# Nanobody variants against a Paenibacillaceae HPr domain-containing protein

Target, an HPr domain-containing protein from Paenibacillaceae: MSGIGTKEIIDINRTASGFESSIVLHAGGRCIDVKSILGLTVTLVRDECYTLEIHGPDEVDAAVALLDAFAAAGLRVRMK

Starting nanobody, numbered sequentially along the chain: EVQLVESGGGLVQAGESLRLSCAASGSKYELKEMGWYRQPPGKQREGVAAIMSDGNIIYAESVKGRFAISKANAKNTVYLQMNSLRPEDTAVYYCKVETTPGGYWGQGTQVTVSS

Computed backbone of the complex, before any changes:
């Protein structure tokens, strides 16, 4: 069970979609728009640490919510 | 029931510093996220800084490099060190604390920065 499931992906995507800020996850060399469900279909594994980049008028609220959402999915994520 | 008491606000000139504190009391629950928000005159409340339970720190871009958030876990207190203050930092500053059942807001402390 190295990756995350469809439920976790949907929960993360729904959370991100509630904010005006841009929300980008850096996974290796890829940039993933967290508001794009198709972008989130890449395999994210629990033993990797990913980087979030968030910019916009609600960036602090977005960062708090997204860090919590990724942690709830068992993913290690840090702010850029 | 959590009670939050902010202190440290006041009137200062541009370029000066202030340190805000917010002491949390009365909680049966572990304090999770702690942060600072501000409401400038005539504008909506906006996030300033937050400390996550895992130690991650978040700053709004407008304050990055000038403000520093910290906490003293033994005192259930969060601080906001505000350096190089500008007139646009004028606002009522609120602390917010998240607990398992919900979030709590302080009453707010006025910060006024004159040129």
């Amino acid at each position: 069970m190295s990756g995350i499931g469809t439920k976790e992906i949907i929960d993360i995507n729904r959370t991100a979609s509630g904010f005006e800020s841009s929300i980008v996850l850096h996974a290796g060399g890829r940039c993933i728009d967290v508001k794009s469900i198709l972008g989130l279909t890449v395999t994210l594994v629990r033993d990797e640490c990913y980087t979030l980049e968030i910019h916009g008028p609600d960036e602090v609220d977005a960062a708090v919510a997204l860090l919590d959402a990724f942690a709830a999915a068992g993913l290690r994520v840090r702010m850029k | 029931e959590v009670q939050l008491v902010e202190s440290g606000g006041g009137l200062v000139q541009a370029g000066e510093s202030l340190r805000l504190s917010c002491a949390a009391s009365g909680s049966k629950y572990e304090l999770k996220e702690m942060g600072w928000y501000r409401q400038p005159p005539g504008k909506q409340r906006e996030g300033v800084a937050a400390i996550m339970s895992d130690g991650n720190i978040i700053y709004a871009e407008s304050v990055k490099g000038r403000f520093a958030i910290s906490k003293a876990n033994a005192k259930n207190t969060v601080y906001l060190q505000m350096n190089s203050l500008r007139p646009e930092d004028t606002a009522v500053y609120y602390c917010k604390v998240e607990t398992t059942p919900g979030g709590y807001w302080g009453q707010g402390t006025q910060v006024t920065v004159s040129s």

All structures and binding effects here are model predictions, and experiments could show something different.

## CDR2 and the helical face of the target

The first variant, Y59W in the binder's CDR2, is predicted to bind worse than the starting design, which remains the incumbent. Y59 only grazes target E59 and V60, and tryptophan does the same. The larger ring gains nothing, but these contacts do not explain the loss.

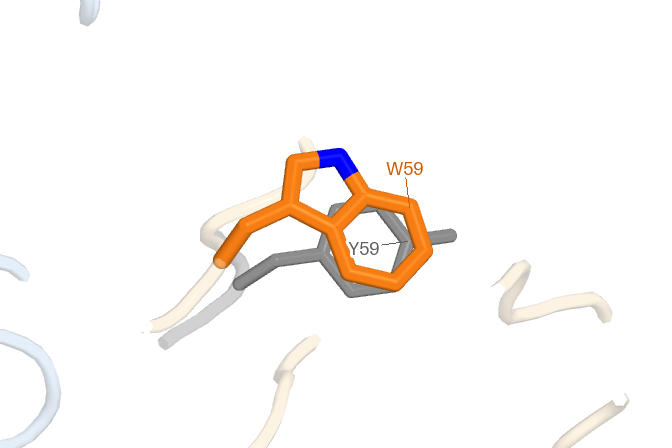
Y59W, with the old side chain in gray and the new one in orange; target residues, blue in these close-ups, are too distant to be drawn here. Dashes in these pictures mark polar contacts in a single prediction; the text counts only contacts that most of the models share.

With Y59R, predicted binding is about the same, and the incumbent stays. Arginine brushes target V60 and loses the faint contact with target E59. A positive charge could in principle pair with that glutamate, but no salt bridge forms.

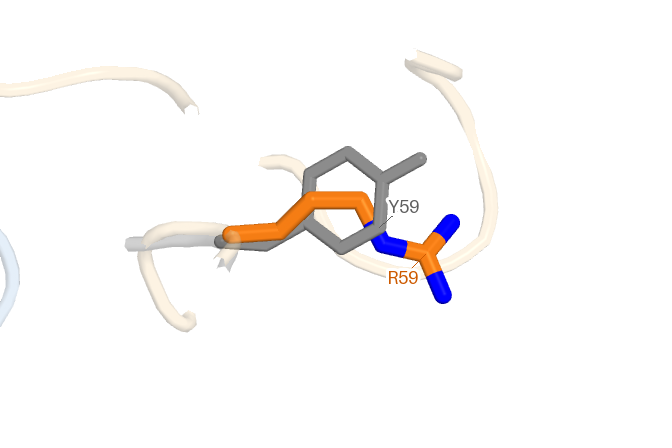
Y59R, with no target residue near enough to be drawn.

I58G is predicted to bind far worse. In the incumbent, binder I58 rests against V60, A63, V64 and L67, a nonpolar patch on a target helix. With glycine, the model cannot place the nanobody with confidence. Removing the side chain probably leaves this patch uncovered and may also loosen CDR2.

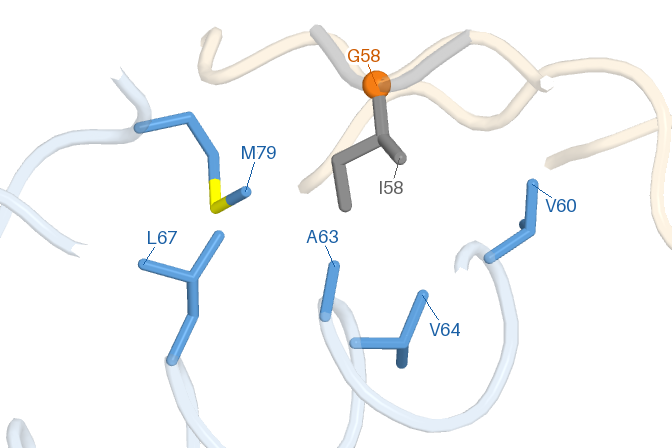
I58G laid onto the earlier design's pose, with target V60, A63, V64, L67 and M79.

Predicted binding is weaker with M52I. Binder M52 lies against target V64 and L67, and isoleucine keeps the same partners, so the contacts alone give no explanation. One possibility is that flexible, unbranched methionine follows this surface more closely than a side chain that branches next to the backbone.

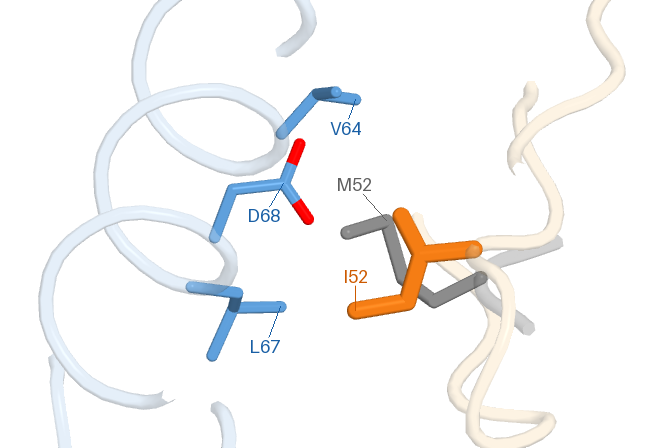
M52I beside target V64, L67 and D68.

The replacement N56L makes predicted binding far weaker. Binder N56 sits against target L67, near the strand running from V77 to M79, and the leucine variant has no reliable docked arrangement. Leucine is close to asparagine in size and might seem a natural partner for L67, so the result suggests that the polar amide matters.

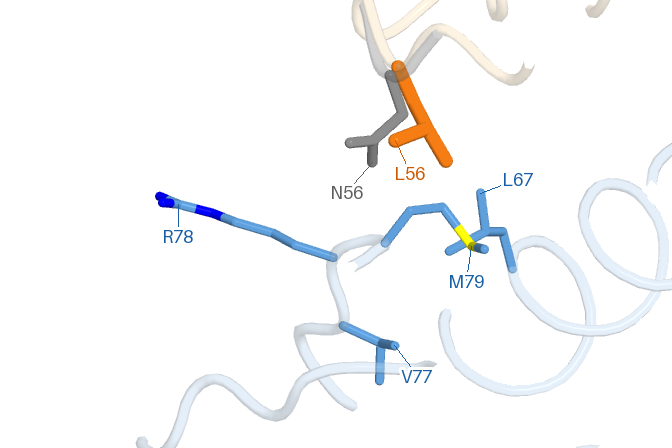
N56L superposed on the earlier design's pose, with target L67, V77, R78 and M79.

I58M is predicted to bind far worse than the incumbent. The fit of isoleucine against target V60, A63, V64 and L67 gives way to an uncertain pose. Methionine is also nonpolar and of similar volume, which implies that this patch needs a particular shape as well as a hydrophobic partner.

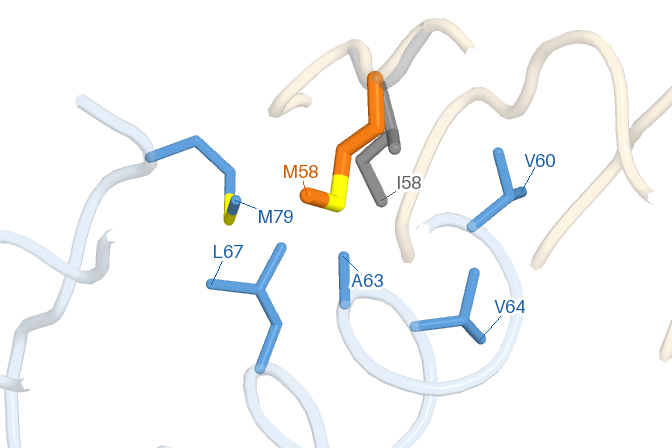
I58M placed on the earlier design's pose, with target V60, A63, V64, L67 and M79.

For A50G, predicted binding is far weaker. Binder A50 makes only glancing contact with target V60 and V64, yet without its methyl group the complex is no longer confidently modelled. Such light contact hardly accounts for the effect. Alanine may help hold the local backbone in shape, whereas glycine allows it more freedom.

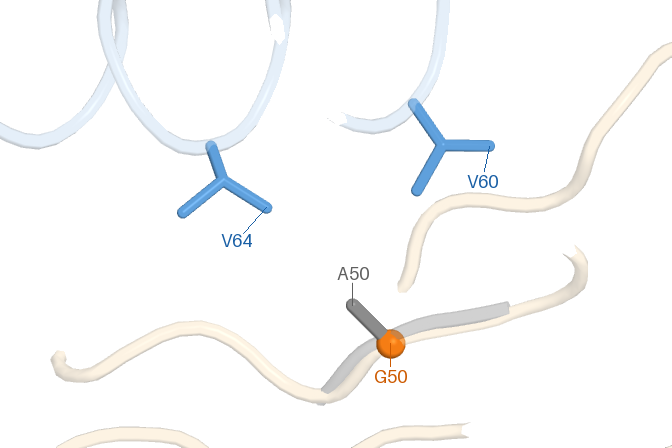
A50G overlaid on the earlier design's pose, with target V60 and V64.

N56I is predicted to bind far worse. Where asparagine leans on target L67, isoleucine yields no dependable pose from which to read new contacts. Like leucine, it has no side-chain group that can form hydrogen bonds, a likely handicap beside the edge of a target strand.

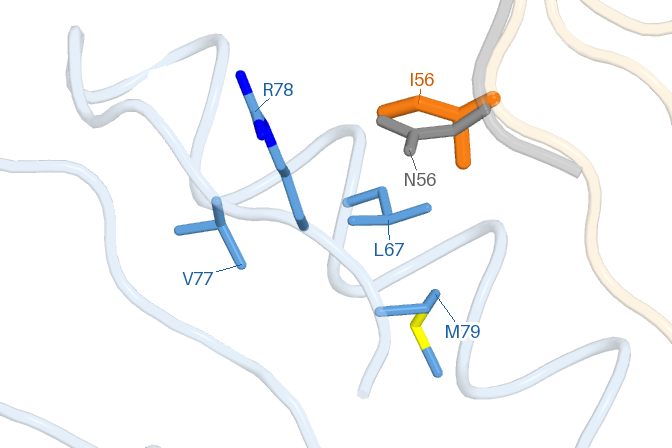
N56I laid onto the earlier design's pose, with target L67, V77, R78 and M79.

With I58Y, predicted binding is far weaker, and the nanobody's placement becomes uncertain. The ring may be too large and flat for the space that isoleucine fills over target V60, A63, V64 and L67. Neither removing this side chain nor enlarging it preserves the modelled interface.

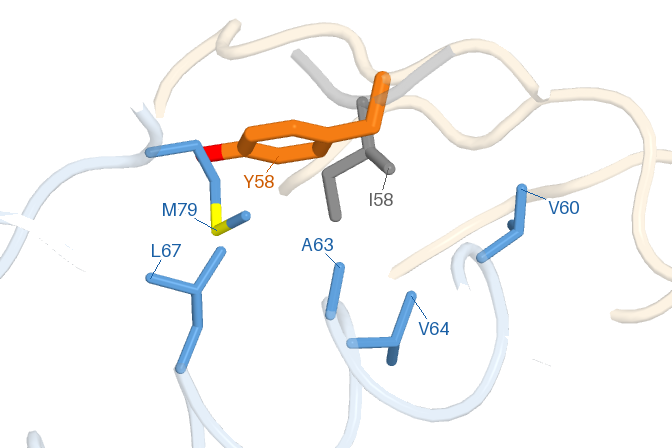
I58Y with target V60, A63, V64, L67 and M79.

Y59D leaves predicted binding essentially unchanged and is not carried forward. Aspartate gives up tyrosine's light touch on target E59 and V60 and makes no consistent contact of its own. Since either charge is tolerated, binder position 59 appears to contribute little directly, although tryptophan shows that it is not entirely free.

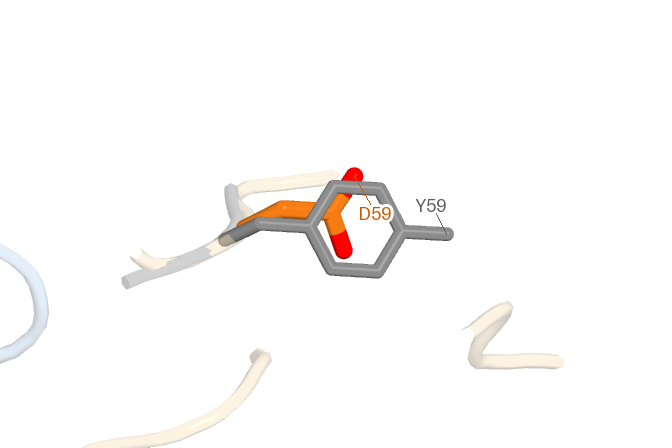
Y59D, with no target residue within drawing distance.

The N56F variant is predicted to bind far worse. Asparagine's contact with target L67 is not replaced by any that can be trusted, because the pose is poorly defined. An aromatic ring does no better than the aliphatic side chains, reinforcing the inference that nonpolar surface cannot stand in for the amide.

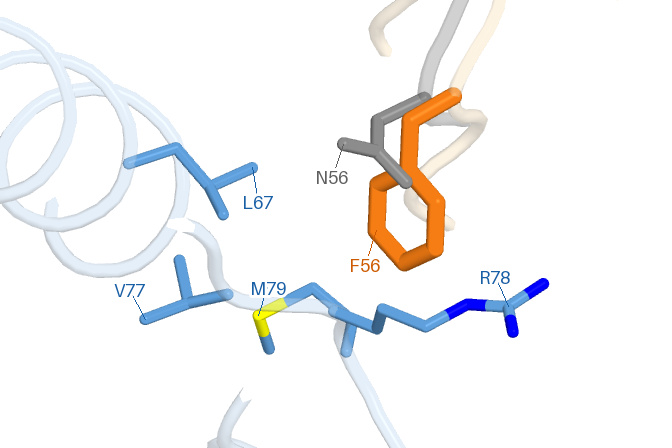
N56F near target L67, V77, R78 and M79.

Predicted binding is also far weaker with N56S, so the starting design is still the incumbent. Serine can form hydrogen bonds, but this variant has no convincing pose either. Polarity alone is apparently insufficient: the short side chain may fail to reach target L67 and the neighboring strand.

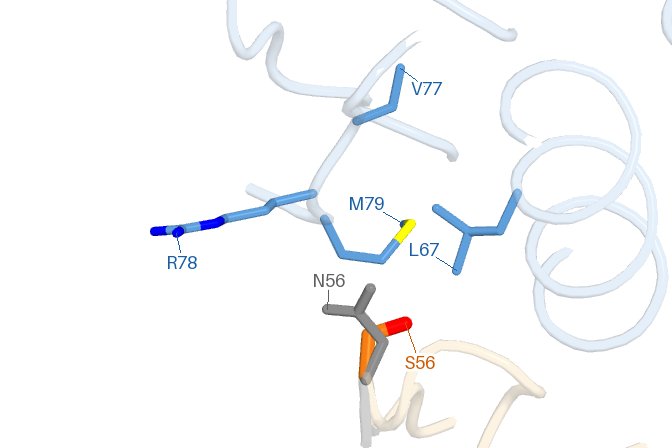
N56S superposed on the earlier design's pose, with target L67, V77, R78 and M79.

## CDR1 opposite target D68

E33R is predicted to bind better and becomes the incumbent. Binder E33, in CDR1, holds a negative charge close to the negative D68 on the target helix. Arginine forms a salt bridge with D68 and also lies against target V64. The gain could come from removing the repulsion, from the new contacts, or from both, and this variant cannot separate them.

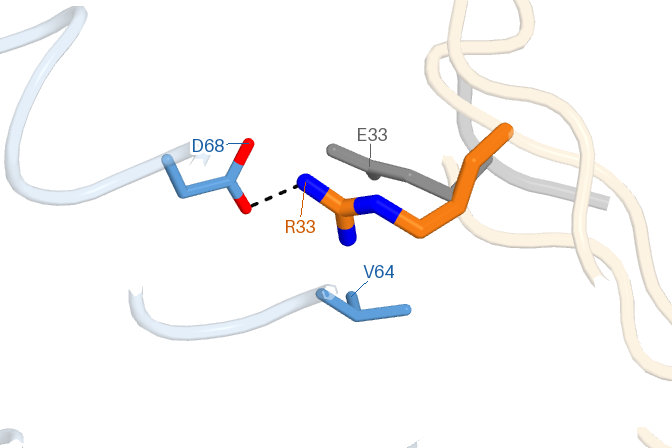
E33R with target V64 and D68.

## CDR2 between the target's strand and helix

Adding N56Q makes predicted binding stronger, and the new incumbent carries E33R + N56Q. In the E33R design, binder N56 touches target L67 and hydrogen-bonds to the backbone of target V77. Glutamine keeps the bond to V77, adds one to the backbone of target M79, and rests against target R78.

Glutamine has the same amide as asparagine on a chain one carbon longer, which seems to give it better access to the strand. An amide can both donate and accept hydrogen bonds, so it suits exposed backbone groups. A need for both polarity and reach would also account for the leucine, isoleucine, phenylalanine and serine results, though those variants still have E33.

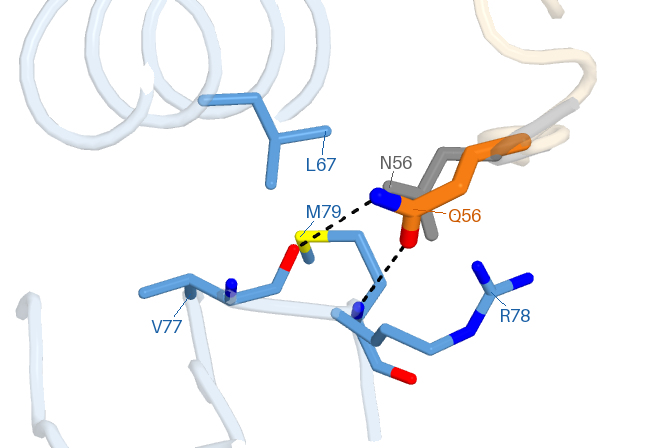
N56Q with target L67, V77, R78 and M79.

I58Q is predicted to bind far worse than this incumbent. Glutamine stays against target V60 and A63 but loses isoleucine's contacts with V64 and L67. Binder M52 picks up a contact with target A63, which evidently does not compensate. The amide that suits the strand is probably a poor match for this nonpolar patch, where it finds no hydrogen-bond partner.

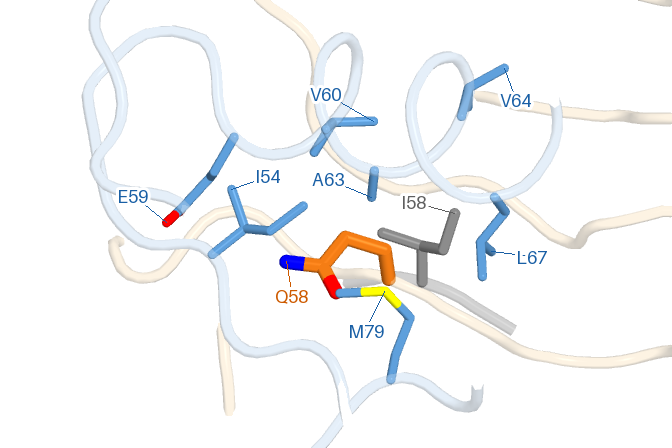
I58Q with target I54, E59, V60, A63, V64, L67 and M79.

With M52F, predicted binding is weaker. Phenylalanine covers target V64 and L67 as methionine does, but binder Q56 loses its hydrogen bond to the backbone of target V77. The rigid ring may shift CDR2 enough to disturb that bond. Together with M52I, this suggests that methionine's adaptable shape matters, beyond simply touching the same residues.

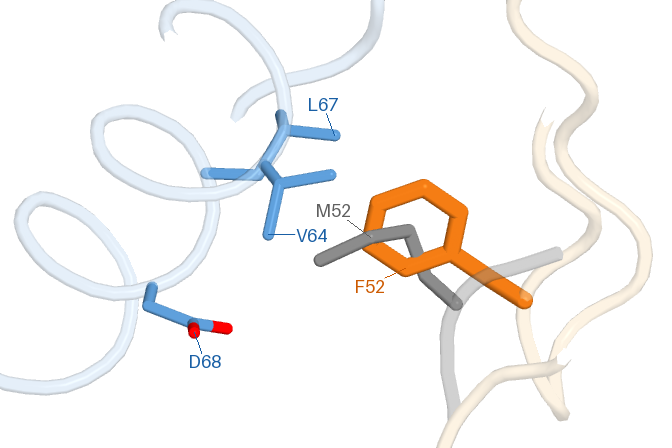
M52F beside target V64, L67 and D68.

A50P is predicted to bind worse, leaving E33R + N56Q in place. Proline presses more firmly on target V60 and V64 than alanine does. However, binder Y37 in the framework loses its hydrogen bond to target D61, and binder E61 comes close to the like charge of target E59. The added packing seems to come at the cost of the surrounding geometry. Alanine may suit this position because it is neither as loose as glycine nor as constrained as proline.

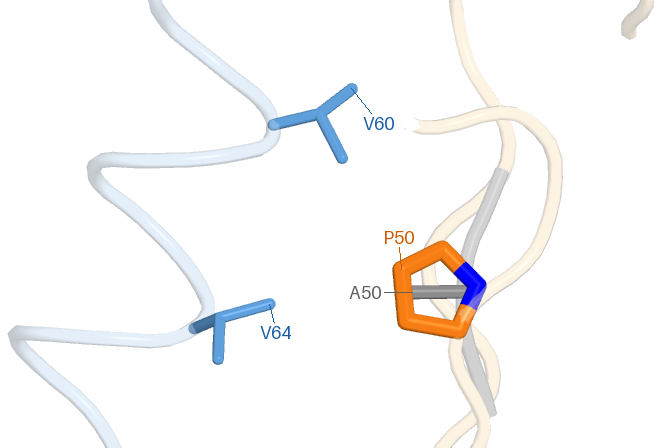
A50P with target V60 and V64.

## CDR1 and CDR3 around target D68

R33N is predicted to bind better and takes over as the incumbent. The salt bridge from binder R33 to target D68 becomes a hydrogen bond from asparagine. Meanwhile, binder E98 in CDR3 now sits close to D68, a like-charge pairing that would normally be unfavorable.

These contacts do not explain the improvement. A short, neutral amide may be easier to accommodate than a long, flexible arginine. Across glutamate, arginine and asparagine, the consistent reading is that position 33 benefits from a hydrogen-bond donor facing D68 and does not need a positive charge.

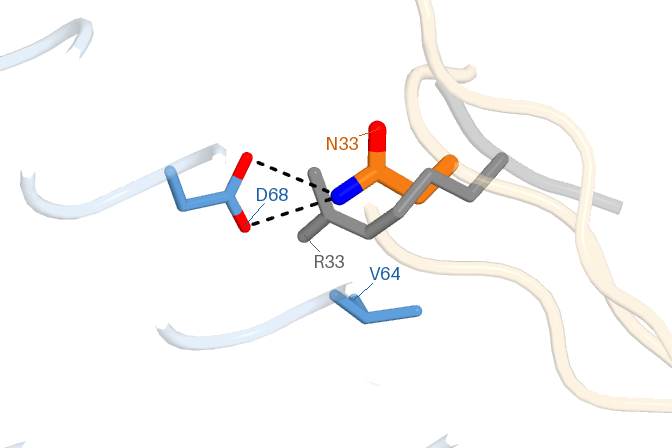
R33N with target V64 and D68.

## The complex as a whole

The best design overall differs from the start by E33N + N56Q. It is predicted to bind far better than the starting nanobody, and its interface is modelled with confidence.

Final sequence: EVQLVESGGGLVQAGESLRLSCAASGSKYELKNMGWYRQPPGKQREGVAAIMSDGQIIYAESVKGRFAISKANAKNTVYLQMNSLRPEDTAVYYCKVETTPGGYWGQGTQVTVSS

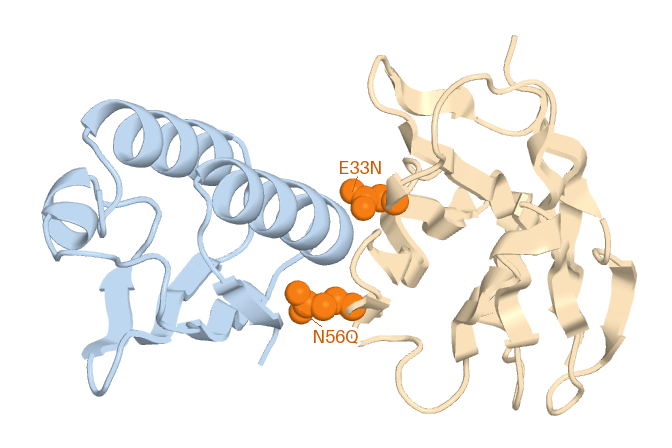
The final complex, with the target in pale blue, the binder in pale orange and the side chains that differ from the start as orange spheres.

## What the target wants from a binder

The predictions favor closely fitted nonpolar side chains over the target helix. Binder I58 covers V60, A63, V64 and L67, and glycine, methionine, tyrosine and glutamine are all predicted to bind far worse there. Beside it, flexible M52 is preferred to isoleucine or phenylalanine against target V64 and L67. Position 50 favors alanine over glycine or proline, despite its slight contact.

Around this patch, the predictions favor neutral amides. Binder Q56 bonds to the backbone of target V77 and M79 and, in the final model, lies against L67 and R78. Hydrophobic side chains and the short serine are best avoided there. Opposite target D68, binder position 33 favors asparagine, then arginine, over the acidic glutamate. Binder E98 remains near D68, but no variant tests whether replacing it would help.

The framework completes the modelled interface, with binder Y37 packing against and hydrogen-bonding to target D61, and binder E61 forming a backbone hydrogen bond with target E59. Neither is varied, so their importance is only inferred. Binder position 59 tolerates arginine or aspartate without gain and disfavors tryptophan. Overall, the predictions favor preserving the nonpolar fit and placing amides where they can reach the target's strand backbone and D68.